On this target, the transcriptional regulator MraZ from a Chloroflexota bacterium, the residue that stands out is a phenylalanine carried on a loop, where both helices of a small two-helix binder can reach it.

Target sequence: MFFGEYERTVDYKGRLTIPAHLLEPTDSADWSRVMVVKGDASCLYVYDVKTWKVVLDEAYKSMDDDESRLFMHRALQDAQLSDVDNLKRISVPMSLLSHAAIEKRTTIVGMFNRLELWDPERWQGYLDTMEEVPVPSIADLSRARIREVS

Starting binder sequence: QDEIERLFREHEEVRAELEKRYQRLVNAISSGDGHDRSDYKELAEIVNIFEPLYLRFLFELRRLERAQQ

Computed backbone of the complex, before any changes:
């Protein structure tokens, strides 16, 4: 899984270069192609194609039929399947860039099962809200994990 | 500097454990093995636990880096 934040330029065709180490294949990830979709908070999510299938299956099986239909419609609105080229670039359609207010620069954030593309100022503002959010301790996470296993 | 290293170590311990569990579940689901709603619920819970932890880690890291200037 991915770690860190990176700033990249977006060219006039909507292409941007992903740091190569974020695209390393794993047993659970295949980064030869990516799916770019709208994120929950005015950003874009970028999934490898293997993880994207799991995300869609999760949405379908964890929601009722009406919510699953709405989720699929929103997730696929202007969604873009993009090859990752030899220069580690992906192409993002202008409608998705406009949704995220991304113009010439983007912040790429490695998130647990995906990458996120943000307008740099929106990202900073979003990250600043975390000052007030309670974060589970390692002990709390260990207790939650033990309970779920048993 | 010591605070940054401690913050990174604490985060990495939790991240690595969650990643192992997530990858195991994704591989089982992707292989077409039998699975049900509880498997997908566990995937969602792993992500939901990790996201606020990671975002708070990034916030604290930036705060500490700014203080070093």
């Amino acid at each position: 899984m991915f770690f860190g934040e990176y700033e990249r330029t977006v060219d006039y065709k909507g292409r941007l270069t992903i740091p190569a180490h974020l695209l390393e294949p794993t047993d659970s990830a295949d980064w030869s192609r990516v799916m770019v979709v709208k994120g929950d908070a005015s950003c874009l999510y970028v999934y490898d194609v293997k993880t994207w299938k799991v995300v869609l299956d999760e949405a379908y099986k964890s929601m009722d039929d009406d919510e699953s239909r709405l989720f699929m419609h929103r997730a696929l609105q202007d969604a873009q399947l993009s090859d990752v080229d030899n220069l580690k670039r992906i192409s993002v359609p202008m409608s998705l860039l406009s949704h995220a207010a991304i113009e010439k620069r983007t912040t790429i954030v490695g998130m647990f099962n995906r990458l996120e593309l943000w307008d740099p100022e929106r990202w900073q503002g979003y990250l600043d809200t975390m000052e007030e959010v309670p974060v589970p301790s390692i002990a709390d996470l260990s207790r939650a994990r033990i309970r779920e296993v048993s | 500097q010591d605070e940054i290293e401690r913050l990174f170590r604490e985060h990495e311990e939790v991240r690595a454990e969650l990643e192992k569990r997530y990858q195991r579940l994704v591989n089982a689901i992707s292989s077409g093995d039998g699975h049900d709603r509880s498997d997908y619920k566990e995937l969602a819970e792993i992500v939901n636990i990790f996201e606020p932890l990671y975002l708070r880690f990034l916030f604290e890291l930036r705060r500490l880096e700014r203080a070093q200037q």

That phenylalanine is the target's F112. In the starting model the binder's L18 and Y22, on helix 1, and I46, V47 and F50, on helix 2, all pack against it. Further along helix 2, L55 and L58 meet the target's W123, while R62 lies among polar and charged residues. Structures and binding outcomes alike are computed here, not measured, so every effect on binding is a prediction read from models. Each design below is compared with the parent sequence, meaning the best design so far.

The first design combines H35P and F59V. The binder's H35 sits in the loop between the helices and only grazes the target's K61; F59, on helix 2, packs on L127, D128 and E131. If the two substitutions are introduced, the predicted verdict for binding is improvement, and both are carried forward. P35 still only grazes K61, V59 now packs on M130 and E131, and the neighboring R62 gains a salt bridge with D128. The smaller valine may suit this patch, but the pair is not separated.

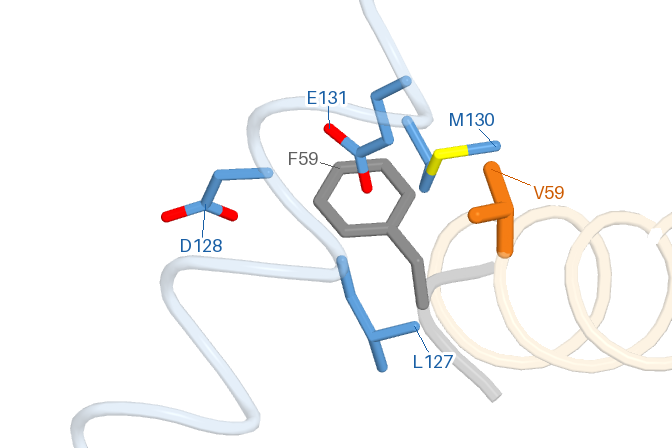
Close-up of F59V, with the old side chain gray, the new one orange and the target's L127, D128, M130 and E131 blue. Throughout, dashed lines are the polar contacts of just the one model drawn; the text counts only contacts that most of the models share.

Next come E10N, on helix 1, and R63K, on helix 2. Neither original residue has a steady contact with the target. With both substitutions, the binder is expected to bind just as tightly, and the parent sequence stays as it was. N10 remains without a contact. K63 packs on the target's E131, a sensible partner for a positive charge, but R37 loses its salt bridge with D64, which may offset the gain.

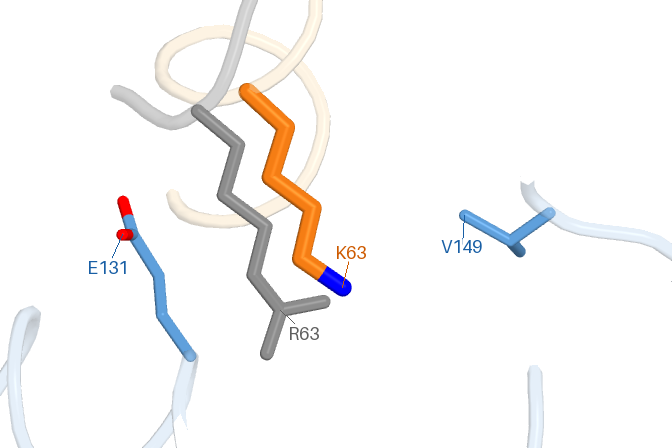
Close-up of R63K, with the target's E131 and V149.

L53S and L58H both fall on helix 2. L53 packs on the target's I138 and L141, and L58 on E5 and W123. Under this pair, the interface with the target is predicted to become far weaker, and the parent sequence is kept. The model no longer places the binder reliably, so no new contacts can be read. Putting polar side chains where two leucines were packed is a likely cause, though the design cannot say which matters more.

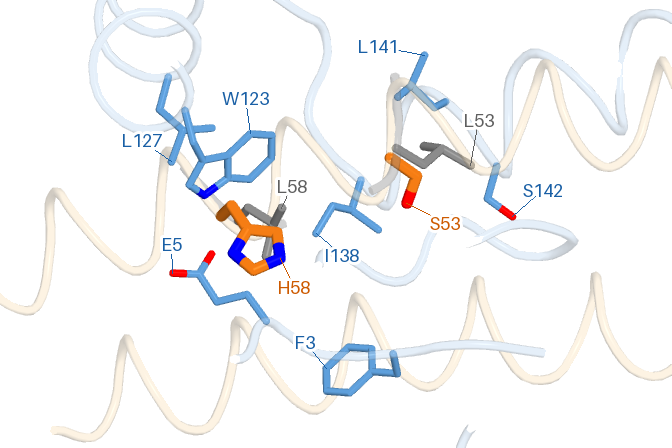
Close-up of L58H and L53S, with the target's F3, E5, W123, L127, I138, L141 and S142.

Another design pairs Q23E with F50G. Q23, on helix 1, hydrogen-bonds to the target's S28; F50, on helix 2, packs on M111 and F112. For this variant, predicted affinity is at parity, and the parent sequence stands. E23 still packs on S28, while G50, with no side chain to offer, keeps only a slight touch on F112. Elsewhere E19 gains packing on M1 and a hydrogen bond to its backbone, which may compensate.

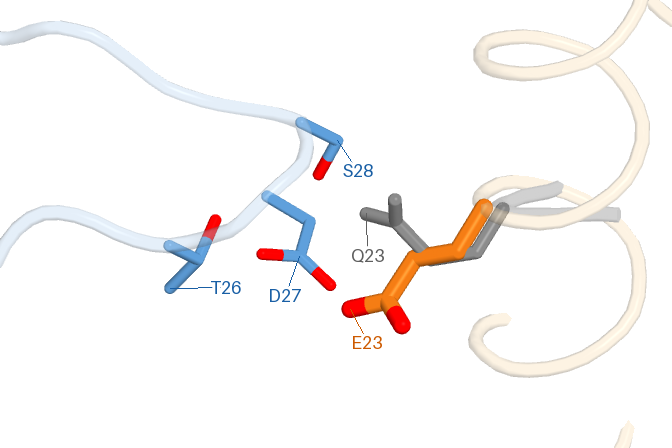
Close-up of Q23E, with the target's T26, D27 and S28.

F8I, I49V and L53V are tried together. F8, on helix 1, packs on the target's F3; on helix 2, I49 packs on R145 and L53 on I138 and L141. If all three are introduced, the predicted verdict for binding is no change, so none is adopted. I8 loses its steady contact, but V49 and V53 keep theirs. All three positions stay nonpolar, which probably helps the design hold level.

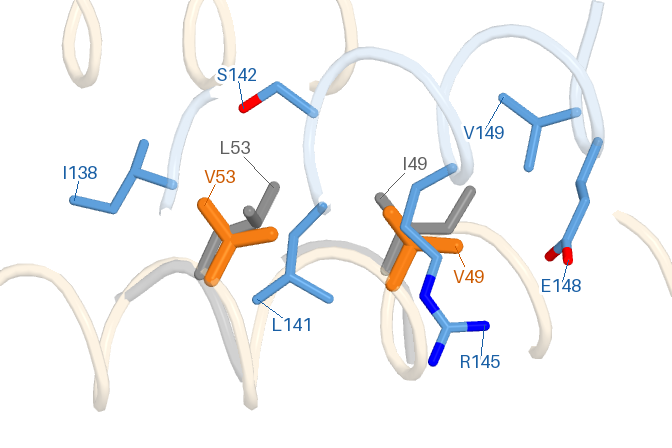
Close-up of L53V and I49V, with the target's I138, L141, S142, R145, E148 and V149.

R21I and V26E both lie on helix 1. R21 makes slight contact with the target's I146 and V149, and V26 packs on S28. With these substitutions, the binder is expected to bind less tightly, and the parent sequence remains. The whole pose shifts: I21 has no steady contact, E26 still packs on S28, and Q23 loses its hydrogen bond to that serine. A charge in place of a nonpolar side chain at position 26 may be part of the cost, but R21I is not excluded.

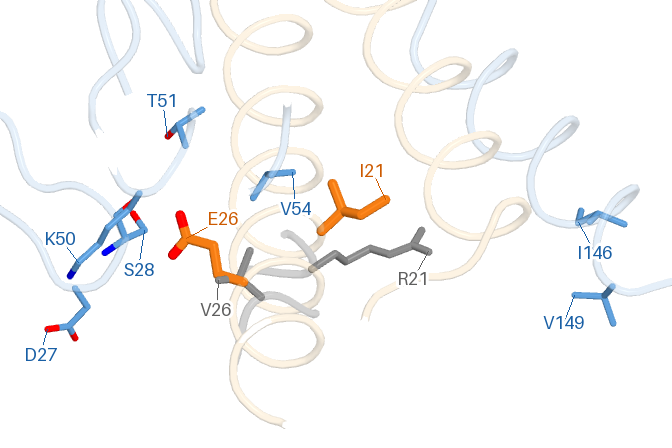
Close-up of V26E and R21I, with the target's D27, S28, K50, T51, V54, I146 and V149.

The next design carries R15M, on helix 1, and R37H, at the start of helix 2. R15 lightly touches the target's F112. R37 packs on S62, forms a salt bridge with D64 and hydrogen-bonds to the backbone of K61. Under the two substitutions, the interface is predicted to become weaker, and neither is kept. M15 has no steady contact, H37 only brushes K61, and R66 loses its salt bridge with E131. Lost charge pairing may contribute, yet the R37 bridge also vanished alongside R63K without a predicted penalty, so it cannot be the whole explanation.

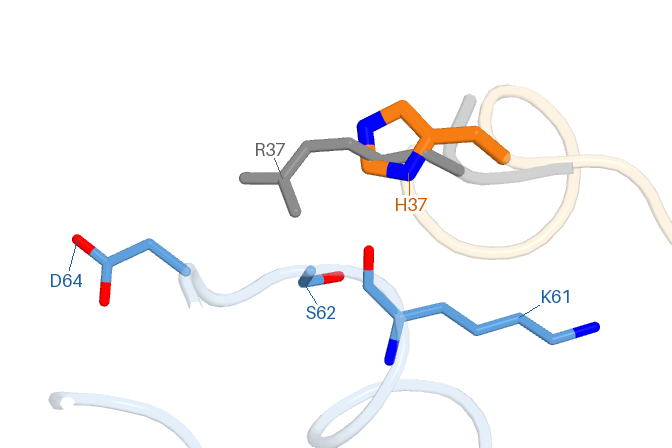
Close-up of R37H, with the target's K61, S62 and D64.

L55W and L58R return to helix 2, where L55 packs on the target's W123 and Y126, and L58 on E5 and W123. For this variant, the model points to a loss of predicted affinity, and the parent sequence is retained. The binder's placement is too uncertain to read new contacts. The bulk of tryptophan, the charge of arginine, or both may fit poorly here.

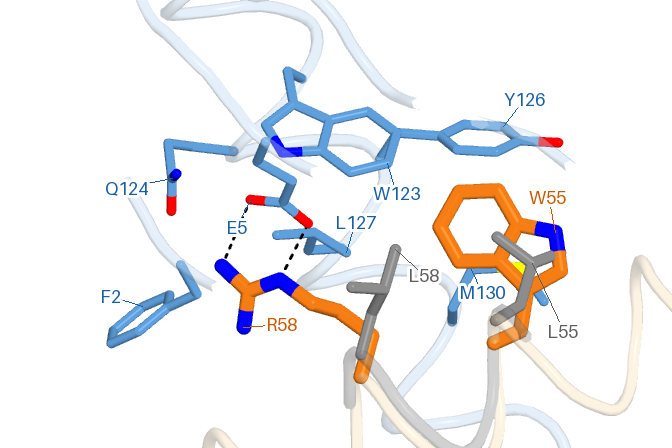
Close-up of L55W and L58R, with the target's F2, E5, W123, Q124, Y126, L127 and M130.

Three substitutions follow: H11F and V26M on helix 1, and L58F on helix 2. H11 has no steady contact, V26 packs on the target's S28, and L58 packs on E5 and W123. If they are introduced together, the predicted verdict for binding is improvement, and all three join the parent sequence. F11 just reaches I138, M26 packs on V54 as well as S28, and F58 packs on G4, V109 and W123. Larger nonpolar side chains may simply cover more of the target, although no single substitution can be credited.

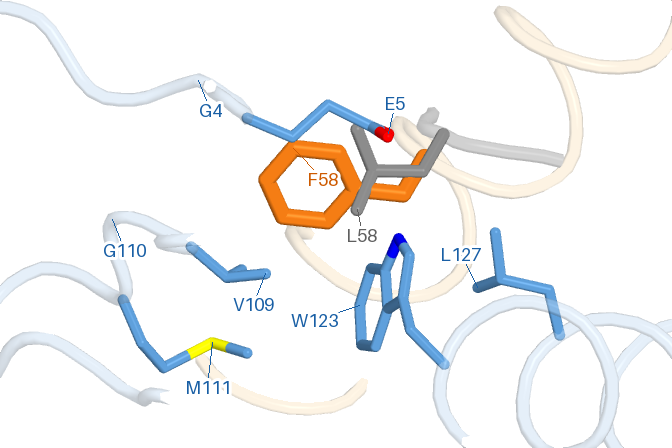
Close-up of L58F, with the target's G4, E5, V109, G110, M111, W123 and L127.

On helix 2, Y40N, N48G and F50Y are combined. Y40 packs on the target's D57, E58 and K61, N48 lightly touches R145, and F50 packs on F112. With the three substitutions, the binder is expected to bind just as tightly, so the parent sequence does not change. N40 keeps only E58, G48 loses its contact, and Y50 still packs on F112. A new salt bridge between the binder's R21 and the target's E148 may balance the losses.

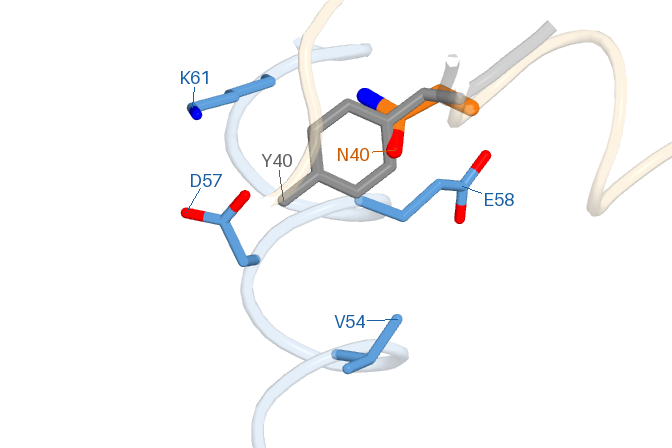
Close-up of Y40N, with the target's V54, D57, E58 and K61.

V14F, on helix 1, is joined by Y54W and R62Y on helix 2. V14 packs on the target's S142 and I146; Y54 packs on F3, G110, M111 and F112. R62 forms salt bridges with D128 and E131, hydrogen-bonds to both the side chain and the backbone of Q124, and packs on L127. Under this trio, the interface is predicted to become far weaker, and the parent sequence holds. No dependable placement emerges. Losing the positive charge that faces D128 and E131 is a plausible cost, but the other two changes may share it.

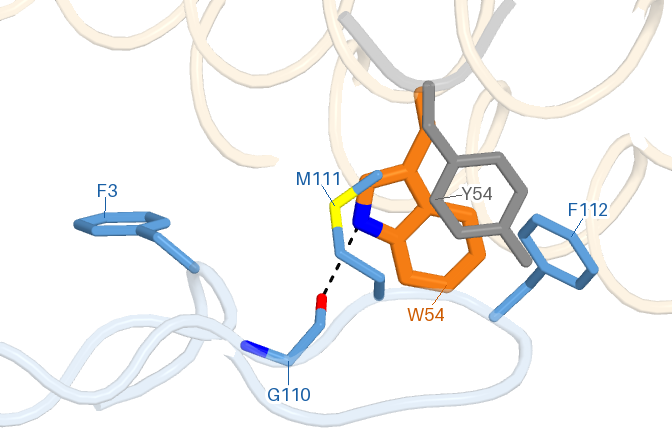
Close-up of Y54W, with the target's F3, G110, M111 and F112.

Q23T, A44K and R66Y are spread over both helices. Q23 hydrogen-bonds to the target's S28, A44 lightly touches E58, and R66 hydrogen-bonds to Q124. For this variant, predicted affinity is again at parity, and the parent sequence carries on. T23 and Y66 have no steady contact, while K44 lightly touches E58 and D65, whose negative charges suit lysine. That, with firmer packing of F11 on I138, may make up for the lost hydrogen bonds.

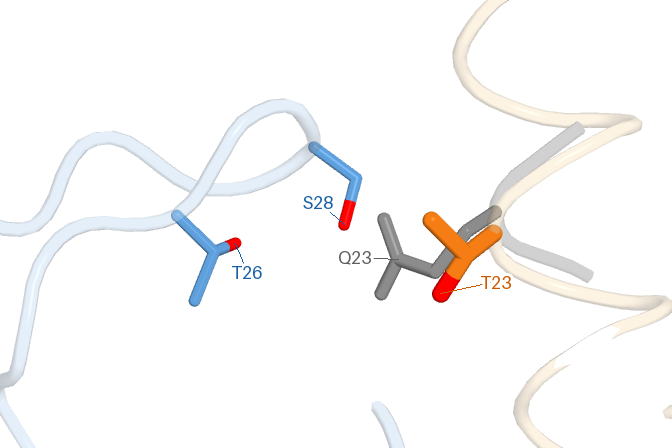
Close-up of Q23T, with the target's T26 and S28.

V14L, L53Y and F58M come as a set. V14 packs on the target's S142 and I146, L53 on I138, and F58 on G4, V109 and W123. If the set is introduced, the predicted verdict for binding is impairment, and it is set aside. The pose shifts. L14 packs on L141; Y53 packs on V135, P136 and S137 and hydrogen-bonds to the backbone of P136; M58 is left with E5. The loss of an aromatic ring beside W123 may outweigh the contacts gained by Y53.

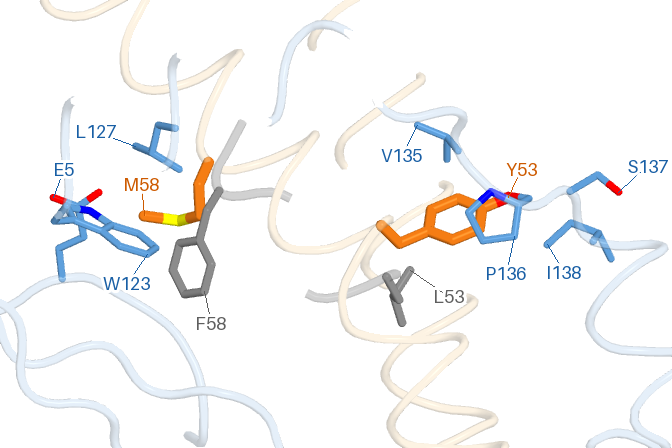
Close-up of F58M and L53Y, with the target's E5, W123, L127, V135, P136, S137 and I138.

L7N, on helix 1, is paired with R56L on helix 2. L7 barely reaches the target's I138; R56 packs on V135 and I138 and hydrogen-bonds to the backbone of M130. With both, the binder is expected to bind less tightly, and the parent sequence is unchanged. N7 keeps its slight touch, and L56 packs on S137 and I138. Leucine's side chain cannot hydrogen-bond, so the lost link to M130 is a likely contributor.

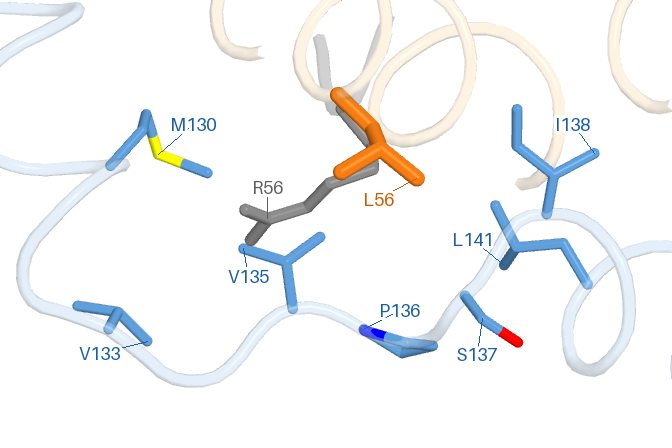
Close-up of R56L, with the target's M130, V133, V135, P136, S137, I138 and L141.

R37L and V47T are both on helix 2. In the current parent sequence R37 has no steady contact, and V47 packs on the target's F112. Under these substitutions, the interface is predicted to become stronger, and both are carried forward. Yet L37 still has no steady contact and T47 still packs on F112, so the contacts do not explain the gain.

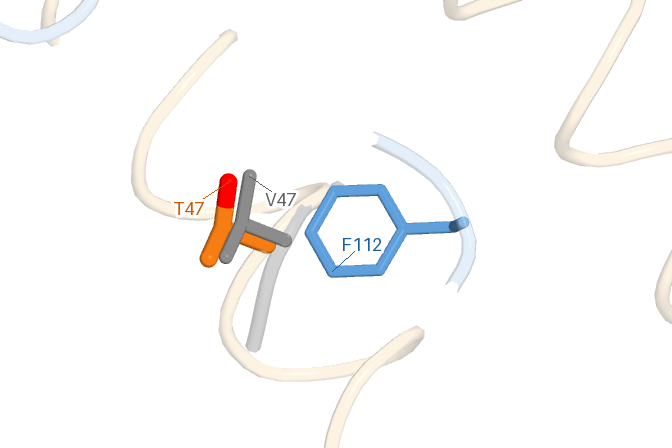
Close-up of V47T, with the target's F112.

M26Y, on helix 1, is tried with Y54F and F58Y on helix 2. M26 packs on the target's S28 and V54; Y54 on F3, G110, M111 and F112; F58 on G4, E5, V109 and W123. For this variant, the model points to a gain in predicted affinity, and all three substitutions are adopted. Y26 packs on S28, K50, T51 and V54, and hydrogen-bonds to the side chain of T51 and the backbones of S28 and T51. F54 packs on M1, F3, M111 and F112. Y58 keeps its packing, adds F3, and hydrogen-bonds to the backbones of G4 and G110. Tyrosine offers both a ring and a hydroxyl, which may explain its fit at 26 and 58.

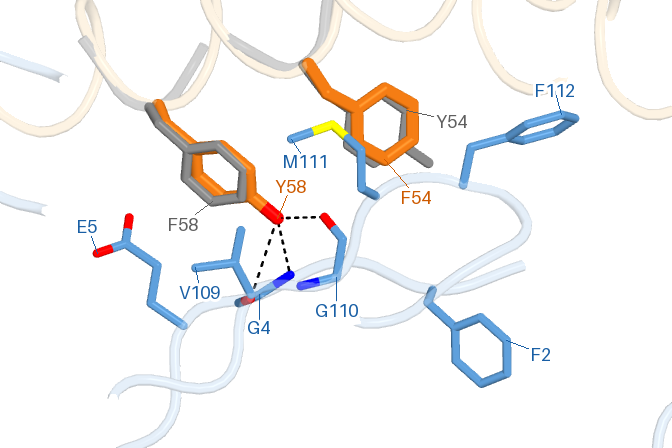
Close-up of F58Y and Y54F, with the target's F2, G4, E5, V109, G110, M111 and F112.

E13Q, on helix 1, accompanies L55I on helix 2. E13 has no steady contact; L55 packs on the target's M111, W123 and Y126. If both are introduced, the predicted verdict for binding is no change, and the parent sequence is kept. Q13 stays clear of the target, and I55 holds all three contacts while adding M130. Isoleucine is as large and as nonpolar as leucine, which probably accounts for the even result.

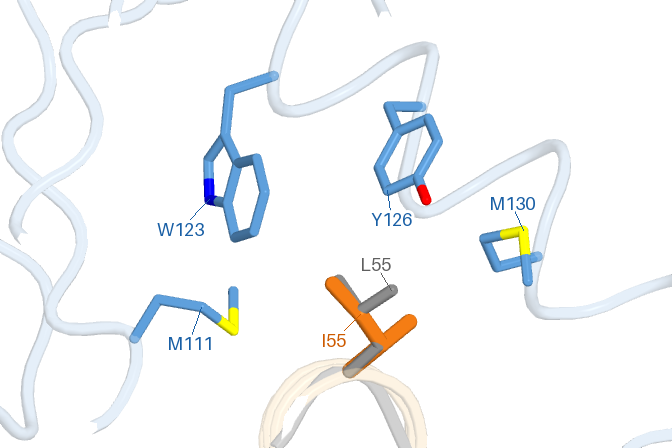
Close-up of L55I, with the target's M111, W123, Y126 and M130.

The best design is therefore the one that gained M26Y, Y54F and F58Y. Relative to the start it carries H11F, V26Y, H35P, R37L, V47T, Y54F, L58Y and F59V, and its predicted binding is far stronger.

Best binder sequence: QDEIERLFREFEEVRAELEKRYQRLYNAISSGDGPDLSDYKELAEITNIFEPLFLRFYVELRRLERAQQ

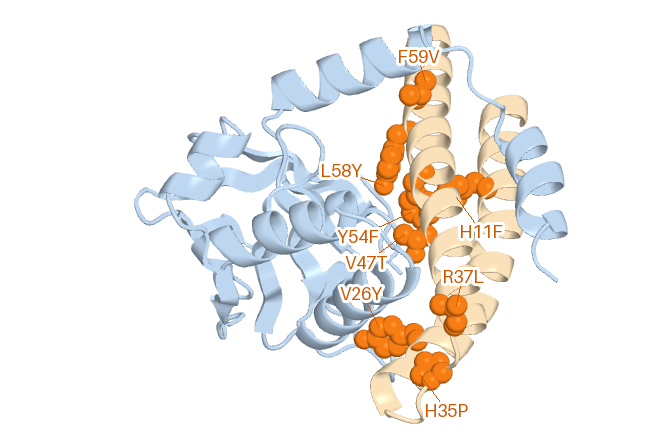
The whole final complex, target pale blue and binder pale orange, with the side chains that differ from the start as orange spheres.

For this target, the predictions favor a binder whose second helix carries most of the interface. Position 58 should be aromatic, ideally tyrosine, to pack on W123 and hydrogen-bond to the backbones of G4 and G110; histidine, arginine and methionine there all appeared in weaker designs. Position 26 also favors tyrosine, beside S28, T51 and V54, whereas glutamate came with a loss. Position 54 suits phenylalanine or tyrosine against F3, M111 and F112, and tryptophan is best avoided. Position 53 wants a modest nonpolar side chain facing I138 and L141, since valine held level while serine and tyrosine did not. Position 55 accepts leucine or isoleucine, but not, it seems, tryptophan. Arginine is worth keeping at 62, opposite D128 and E131, and at 56, near M130. F112 is more forgiving than its prominence suggests: at position 50, glycine and tyrosine both came through at parity, and threonine serves at 47. Because every design changed more than one residue, these preferences remain inferences about combinations, not proof for any single position.